The target is the mRNA interferase RelE/StbE, a member of a family of bacterial toxins. The site of interest spans a helix, several strands and the neighbouring loops.

Target sequence: MFQVDFTAAAETDLARPDKPIAQRVLKKLRWLAENFDLITPETLTGPWTNLLKLRVGDYRVLYSCDQDKQRIVVLFVRHRREVYK

The binder is an antibody Fv that starts as: VH: EVQLVESGGGLVQPGGSLRLSCAASGFTFSSHEMNWVRQAPGKGLEWVGEILSKSLGSTTHYAESVKGRFTISRDDSKNSLYLQMNSLKTEDTAVYYCARLAEGEDGGDDDYDYLGPWGQGTTVTVSS VL: DIVMTQTPLSLSVTPGQPASISCKSSQSVENGLEDNQLNWVLQKPGQSPQRLIYEASKRSSGVPDRFSGSGSGTDFTLKISRVEAEDVGVYYCMQYLEGPTFGQGTKLEIK

Here is the predicted structure of the unmutated complex.
Amino acid sequence: MFQVDFTAAAETDLARPDKPIAQRVLKKLRWLAENFDLITPETLTGPWTNLLKLRVGDYRVLYSCDQDKQRIVVLFVRHRREVYK
Amino acid sequence: EVQLVESGGGLVQPGGSLRLSCAASGFTFSSHEMNWVRQAPGKGLEWVGEILSKSLGSTTHYAESVKGRFTISRDDSKNSLYLQMNSLKTEDTAVYYCARLAEGEDGGDDDYDYLGPWGQGTTVTVSS
Amino acid sequence: DIVMTQTPLSLSVTPGQPASISCKSSQSVENGLEDNQLNWVLQKPGQSPQRLIYEASKRSSGVPDRFSGSGSGTDFTLKISRVEAEDVGVYYCMQYLEGPTFGQGTKLEIK
């Protein structure tokens, strides 16, 4: 099972949505940590090249993963419209 | 399980006003952006506007054809979406739908797998 | 606003034959975070619209595999490998990247 850590930016991002949305994101991150070996993560391009994306409703979780250390680092949690604009 | 029910449509004269309502159930309404979409008789679908989630300040955006005349609001305590239509024109005659245009979720473990429901619509007729 | 342009606007198909609908956007419906924010929606006669395809190529739950979507950037295609009578209706492409907008619709009829 992967360990999940959060940057200061990710913690700030999680404080902005309503509590039910924040809990849904945390639940999906637990699912990701438990099932990471069974999935093909969605990668990003451009300035985000070494980051991975997890969709949670209208929110996007940007993270990196070190499979050797079994560690997931959440860098940002953004609404899809915030990231676009 | 997830339901959207529009109401408040009717016949109104040009220059008049009308307020549409959409009652939502089966999901956490305050966490979702909501949309109004209309369809004039014999025409295609036209996006009217949106209101973002509570966490994004319930910010609204409108199609150019209705900007300045229509106002979208929400009451998250009542799970309700509203469309206030002022200065109505004959070209506003349409069936009005409320819709959740959300995307799918990774993992597929929840009921959030597709463009979420459209209501059945409410008819607005603007005629002399 | 991103303008969506569909061709053809009307399509008459013999049952069992394939059909293809093109959708072009005035600007890319992707960025570095989101790819191909393009949906296909069907409105059957007398019904509310329903989604068929999201993210250009992913079928919504319950949609038959004879429906497929393809394309990227500004050029997208919906294909029906074998048209059936239940497929009659109006097909719309819709972008969801920025303030949703719809194509004009393509009416599919059985001849």

Every structure and binding effect described here is a computational prediction, and none has been measured. Residues are numbered sequentially along each chain, without an antibody numbering scheme. Each variant is built on, and compared with, the baseline, meaning the best design so far.

## Variant 1

Against the target, heavy-chain p.Glu33Tyr with p.Glu105Leu makes for a worse predicted binder. Two acidic side chains, in CDR-H1 and CDR-H3, become more hydrophobic. Neither this variant nor the starting design docks reliably, so contacts cannot explain the decline. The starting design remains the baseline.

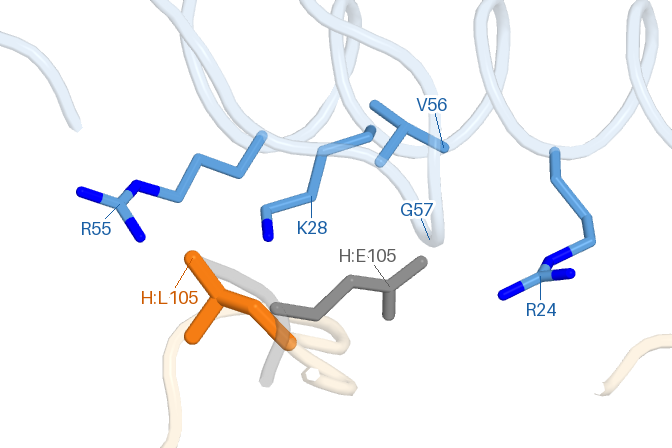
Heavy-chain p.Glu105Leu, with the old side chain gray, the new one orange, and target residues including Arg24, Lys28 and Arg55 blue. Throughout, dashed lines are the polar contacts of just the one model drawn; some don't hold up in repeat predictions, and the text doesn't count them.

## Variant 2

With heavy-chain p.Lys54Pro and p.Glu105Gly in place, the modelled binder appears to underperform the baseline. Proline would restrict CDR-H2 and glycine would loosen CDR-H3, but no dependable complex emerges. Both variants so far remove heavy-chain Glu105, hinting that its charge is useful, though neither isolates it. The pair is dropped.

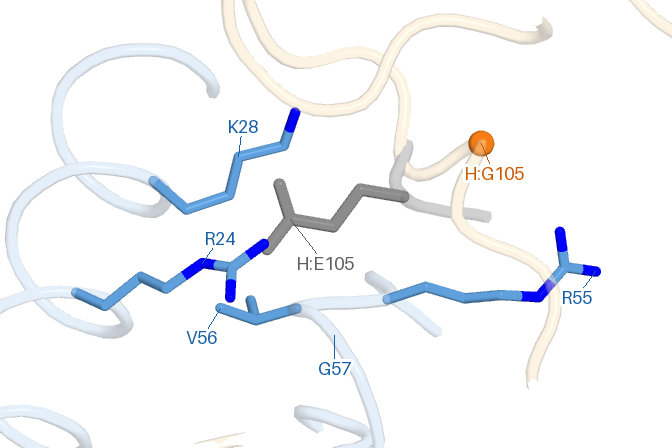
Heavy-chain p.Glu105Gly with target Arg24, Lys28 and Arg55.

## Variant 3

The binder with heavy-chain p.Thr28Trp and p.Ala102Tyr is expected to bind about as avidly as the baseline. The tryptophan in CDR-H1 rests on target Pro20, and the tyrosine in CDR-H3 on target Asp58. These aromatic contacts bring no evident advantage, and neither substitution is kept.

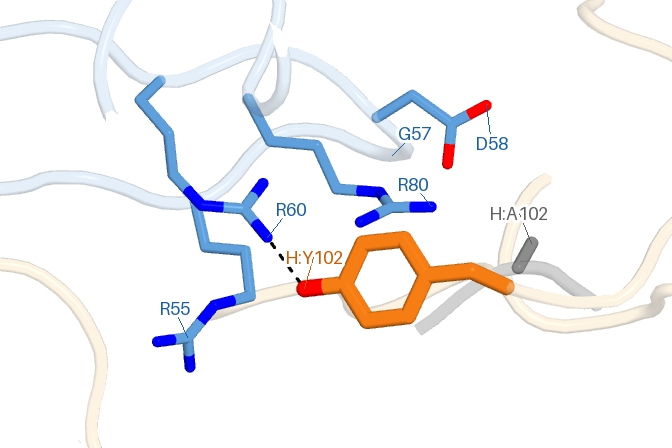
Heavy-chain p.Ala102Tyr with target Asp58, Arg60 and Arg80.

## Variant 4

Relative to the baseline, heavy-chain p.Leu52Arg seems to leave predicted complex formation unaffected. The new CDR-H2 arginine lies against target Arg81, but brings its positive charge close to that residue and target Lys85. Repulsion may offset the packing, and leucine stays.

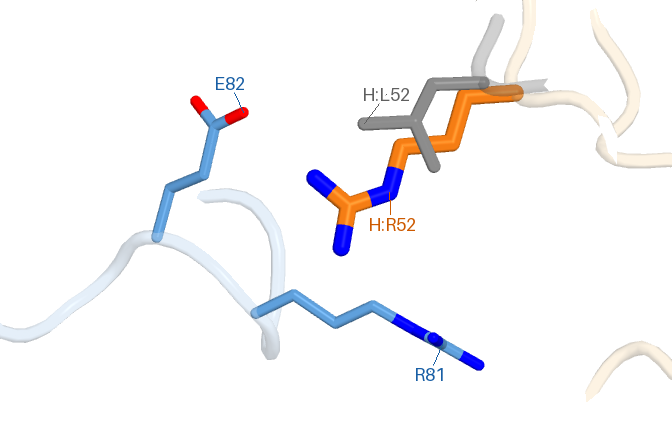
Heavy-chain p.Leu52Arg with target Arg81 and Glu82.

## Variant 5

Heavy-chain p.Leu56Val with light-chain p.Leu33Phe makes for an essentially unchanged binder in the prediction. One hydrophobic side chain shrinks in CDR-H2 and another grows in CDR-L1. Neither can be reliably placed on the target, and the baseline stands.

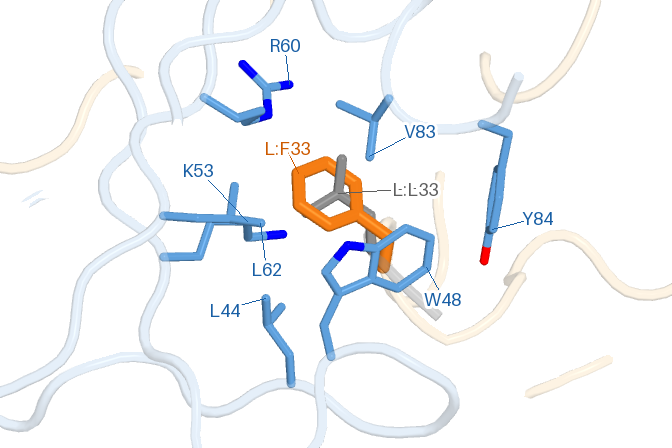
Light-chain p.Leu33Phe with target Trp48, Arg60 and Leu62.

## Variant 6

With light-chain p.Glu34Ile and p.Tyr96Asp in place, the modelled binder appears to match the baseline. A negative charge leaves CDR-L1 and another enters CDR-L3. The docking remains uncertain, and neither substitution is carried forward.

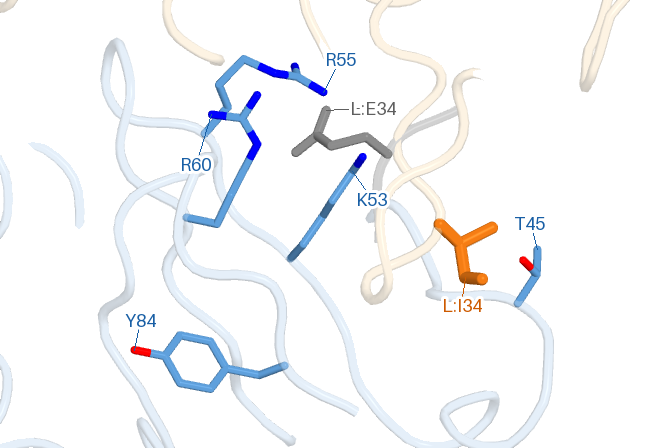
Light-chain p.Glu34Ile with target Thr45, Lys53 and Arg55.

## Variant 7

The binder with heavy-chain p.Ser31Gly and light-chain p.Tyr96Gln is predicted to bind about as avidly as the baseline. CDR-H1 loses a hydroxyl and CDR-L3 an aromatic ring, with no trustworthy contacts to interpret. Both are set aside.

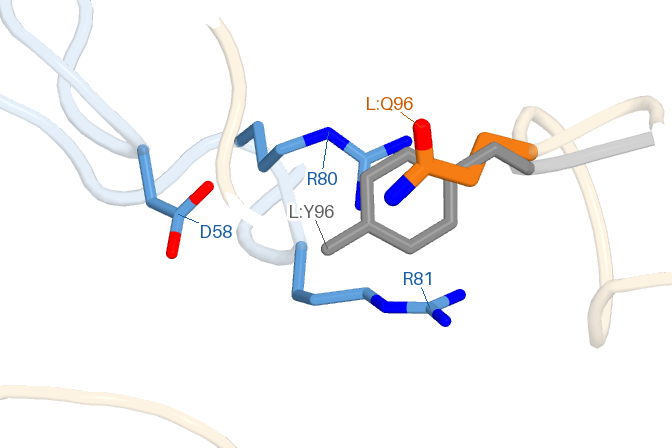
Light-chain p.Tyr96Gln with target Asp58, Arg80 and Arg81.

## Variant 8

Heavy-chain p.Leu56Asp seems to leave computed complex formation where it was. Exchanging a hydrophobic side chain for an acid in CDR-H2 does not settle the antibody on the target, so the starting design is still the baseline.

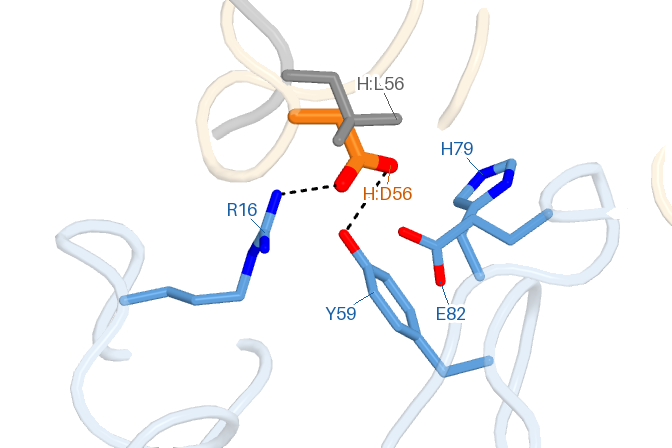
Heavy-chain p.Leu56Asp with target Arg16, His79 and Glu82.

## Variant 9

Against the target, light-chain p.Gly32Lys makes for a far better predicted binder. Where the baseline has no reliable orientation, the antibody now docks. The new CDR-L1 lysine hydrogen-bonds through its backbone to target Trp48 and leans on target Tyr84.

The lysine forms no salt bridge, so charge is not the obvious explanation. Glycine permits many backbone conformations, and replacing it may steady the loop in a shape that fits the target. This variant becomes the baseline.

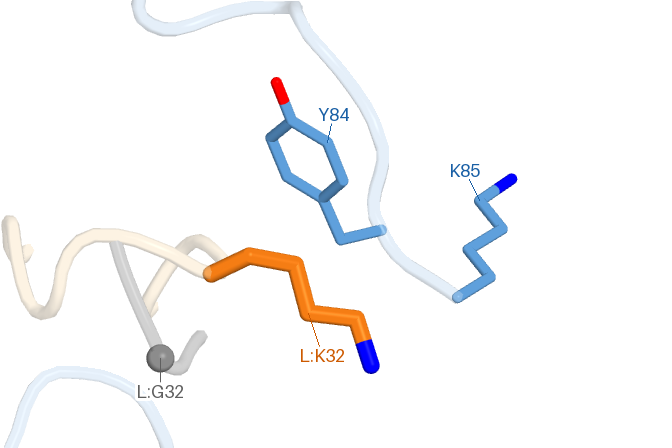
Light-chain p.Gly32Lys with target Tyr84 and Lys85, the old binder superimposed on the new pose.

## Variant 10

With light-chain p.Leu33Ser in place, the modelled binder appears to fall far short of the baseline. This CDR-L1 leucine nestles against target Trp48 and Arg60, while its backbone hydrogen-bonds to target Lys53. With serine, reliable docking disappears.

Serine is probably too small and polar to cover the tryptophan ring and the arginine's hydrocarbon stem. Phenylalanine in variant 5 keeps the hydrophobic bulk, but that undocked background says little about its fit. Leucine is retained.

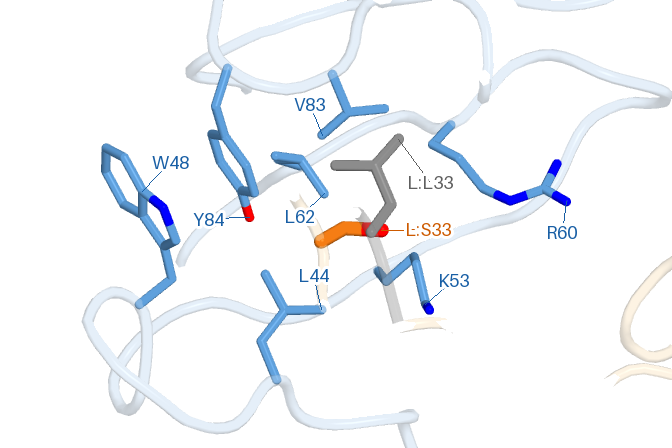
Light-chain p.Leu33Ser with target Trp48, Lys53, Arg60 and Leu62.

## Variant 11

The binder with light-chain p.Asn31Thr and p.Lys58Thr is expected to bind less avidly than the baseline. In CDR-L1, position 31 trades a hydrogen bond to the backbone of target Arg80 for packing against target Tyr84. In CDR-L2, position 58 gives up a salt bridge to target Glu42, while a hydrogen bond replaces its like-charge contact with target Arg55.

Elsewhere, light-chain Tyr96 gains hydrogen bonds to target Asp58 and Arg80. However, light-chain Asp35 loses its salt bridge to target Arg55, and light-chain Gln37 its hydrogen bond to target Arg80. The lost ion pairs may outweigh the gains, and the baseline stands.

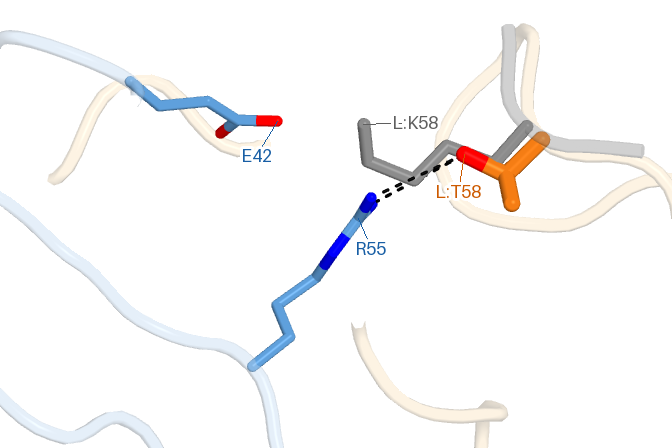
Light-chain p.Lys58Thr with target Glu42 and Arg55.

## Variant 12

Relative to the baseline, heavy-chain p.Glu33Arg with light-chain p.Glu34Gly seems to strongly disfavor predicted complex formation. The CDR-H1 glutamate, although near target Asp58, forms salt bridges with target Arg80 and Arg81. The CDR-L1 glutamate lies along target Leu44 and Thr45, hydrogen-bonding to the threonine's side chain and backbone.

The variant no longer docks convincingly. Placing arginine opposite two arginines could be responsible, as could stripping the side chain from light-chain position 34. Both glutamates stay.

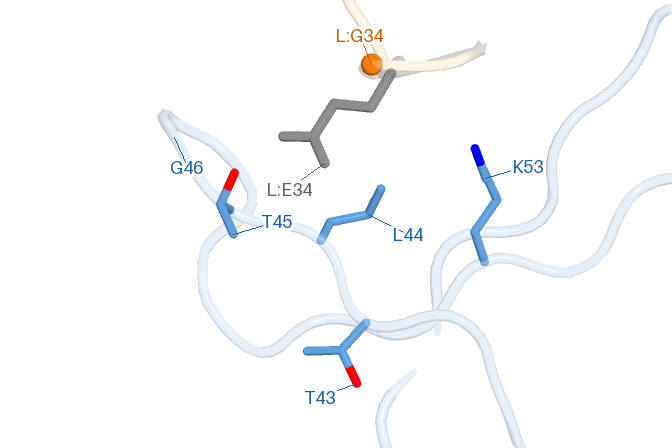
Light-chain p.Glu34Gly with target Leu44, Thr45 and Gly46, the variant superimposed on the earlier design's pose.

## Variant 13

Heavy-chain p.Gly104Ser with p.Gly107Asp makes for a better predicted binder. Both sit in CDR-H3. Position 104 exchanges a backbone-to-backbone hydrogen bond with target Gly57 for a hydrogen bond to target Arg60. Glycine at 107 only grazes target Lys28 and Trp31. Aspartate there packs against target Leu54 and Arg55, forms a salt bridge with that arginine and hydrogen-bonds to its backbone. The aspartate's own backbone also bonds to target Lys28.

The neighbours swap roles: heavy-chain Glu105 releases target Arg24 and Lys28, while heavy-chain Asp106 pairs with target Arg24 and touches Lys28 and Val56. An extra acid plausibly suits this basic patch, and fewer glycines may stiffen the loop. Neither substitution is tested alone, and both enter the baseline.

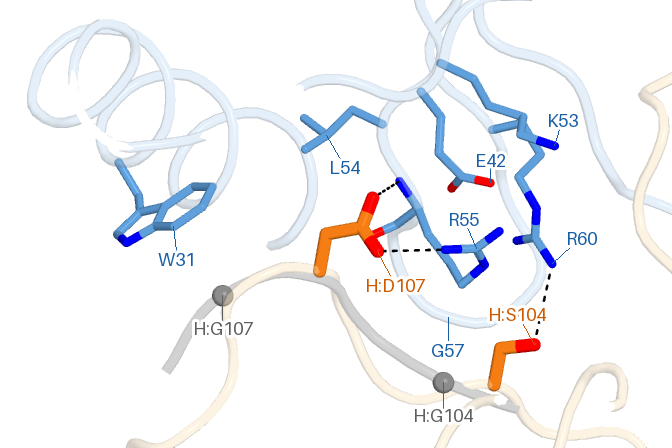
Heavy-chain p.Gly107Asp and p.Gly104Ser with target Leu54, Arg55, Gly57 and Arg60.

## Variant 14

With heavy-chain p.Ala102Asn and light-chain p.Asp35Phe in place, the modelled binder appears to underperform the baseline by a wide margin. In CDR-H3, alanine only brushes target Asp58 and Arg80, whereas asparagine hydrogen-bonds to the latter. In CDR-L1, aspartate forms salt bridges with target Lys53, Arg55 and Arg60, whereas phenylalanine finds no lasting partner.

The antibody shifts, and light-chain Glu34 loses its hold on target Leu44 and Thr45. Removing the counter-charge for that basic cluster is the likelier cause, though the two effects cannot be separated. Both substitutions are discarded.

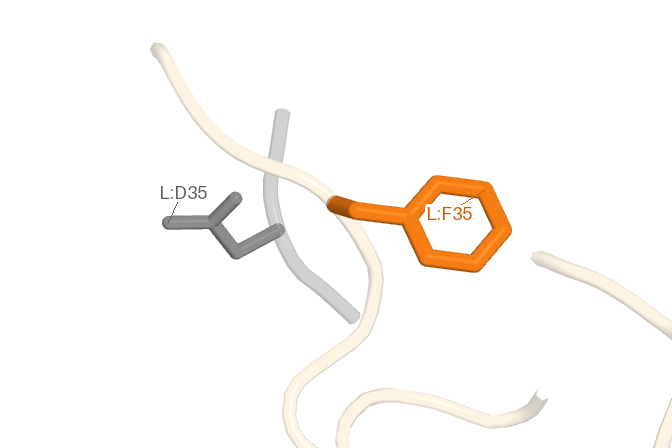
Light-chain p.Asp35Phe, the old binder superimposed on the new pose, with no target residue near enough to draw.

## Variant 15

The binder with heavy-chain p.Leu56Phe and light-chain p.Pro100Ile is predicted to bind more avidly than the baseline. In CDR-H2, leucine touches only target His79, while phenylalanine also reaches target Arg81 and Glu82. Position 100 in CDR-L3 makes no persistent target contact before or after. Light-chain Asp35 stops packing against target Arg60, and light-chain Gln37 loses its hydrogen bond to target Arg80.

The ring's wider coverage may explain the gain, although an indirect effect of the isoleucine is possible. The smaller valine and aspartate bring no benefit at heavy-chain position 56 in variants 5 and 8, albeit without reliable docking. Both new substitutions join the baseline.

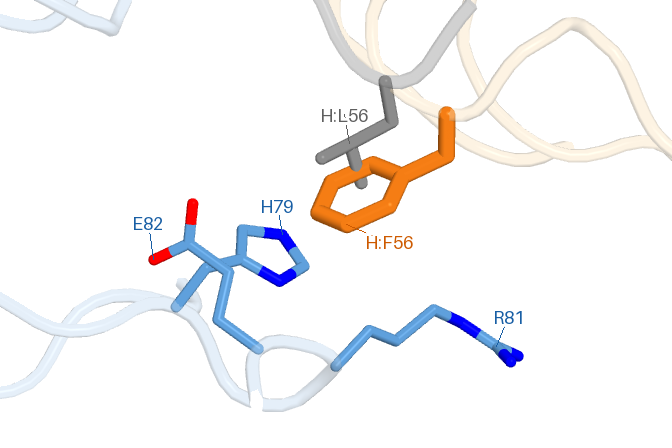
Heavy-chain p.Leu56Phe with target His79, Arg81 and Glu82.

## Variant 16

Relative to the baseline, heavy-chain p.Glu103Asp seems to leave predicted complex formation unaffected. The shorter CDR-H3 side chain no longer rests on target Asp58, but the two negative charges remain close. Heavy-chain Ala102 also loses its backbone hydrogen bond to target Arg80. These losses apparently cost little, and the glutamate stays.

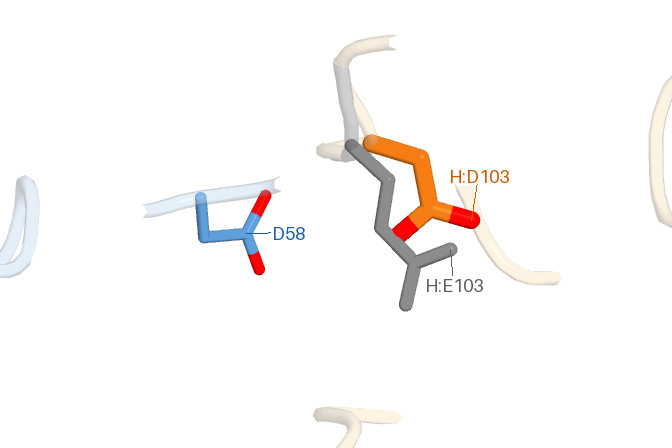
Heavy-chain p.Glu103Asp with target Asp58.

## The resulting design

The best design is variant 15, which carries heavy-chain p.Leu56Phe, p.Gly104Ser and p.Gly107Asp with light-chain p.Gly32Lys and p.Pro100Ile. It is predicted to bind far better than the starting design, with moderate confidence in the modelled interface.

Final sequence: VH: EVQLVESGGGLVQPGGSLRLSCAASGFTFSSHEMNWVRQAPGKGLEWVGEILSKSFGSTTHYAESVKGRFTISRDDSKNSLYLQMNSLKTEDTAVYYCARLAESEDDGDDDYDYLGPWGQGTTVTVSS VL: DIVMTQTPLSLSVTPGQPASISCKSSQSVENKLEDNQLNWVLQKPGQSPQRLIYEASKRSSGVPDRFSGSGSGTDFTLKISRVEAEDVGVYYCMQYLEGITFGQGTKLEIK

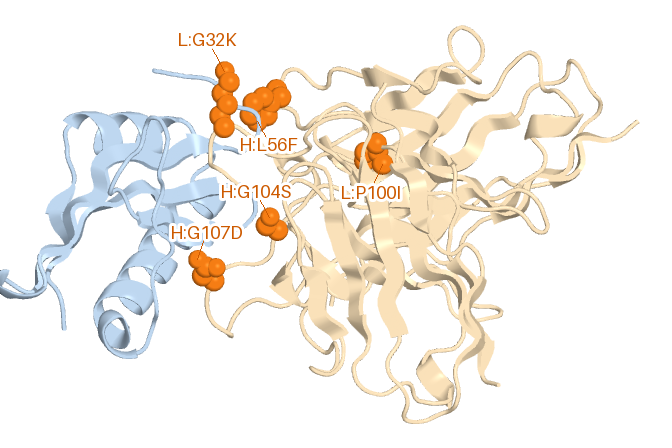
The whole final complex, with the target pale blue, the binder pale orange and side chains that differ from the start as orange spheres.

The predictions favor acidic side chains facing this target's arginines and lysines. Light-chain Asp35 and Glu55 and heavy-chain Asp107 converge on target Arg55, with the light-chain pair also reaching target Arg60, where heavy-chain Ser104 adds a hydrogen bond. Heavy-chain Glu33 pairs with target Arg80 and Arg81, heavy-chain Glu50 with target Arg81, and heavy-chain Asp106 with target Arg24. Light-chain Lys58 supplies the opposite charge for target Glu42.

They also favor hydrophobic bulk at light-chain position 33 against target Trp48, a hydrogen-bonding glutamate beside it for target Thr45, and probably an aromatic ring at heavy-chain position 56. Lysine in place of glycine at light-chain position 32 gives the largest gain, yet is not among the final contacts, which suggests that its role is to shape the loop.

What the predictions discourage is a small polar residue at light-chain position 33 and, judging from paired substitutions, removing or reversing the charges that form salt bridges. A new hydrogen bond or aromatic contact does not by itself promise better predicted binding.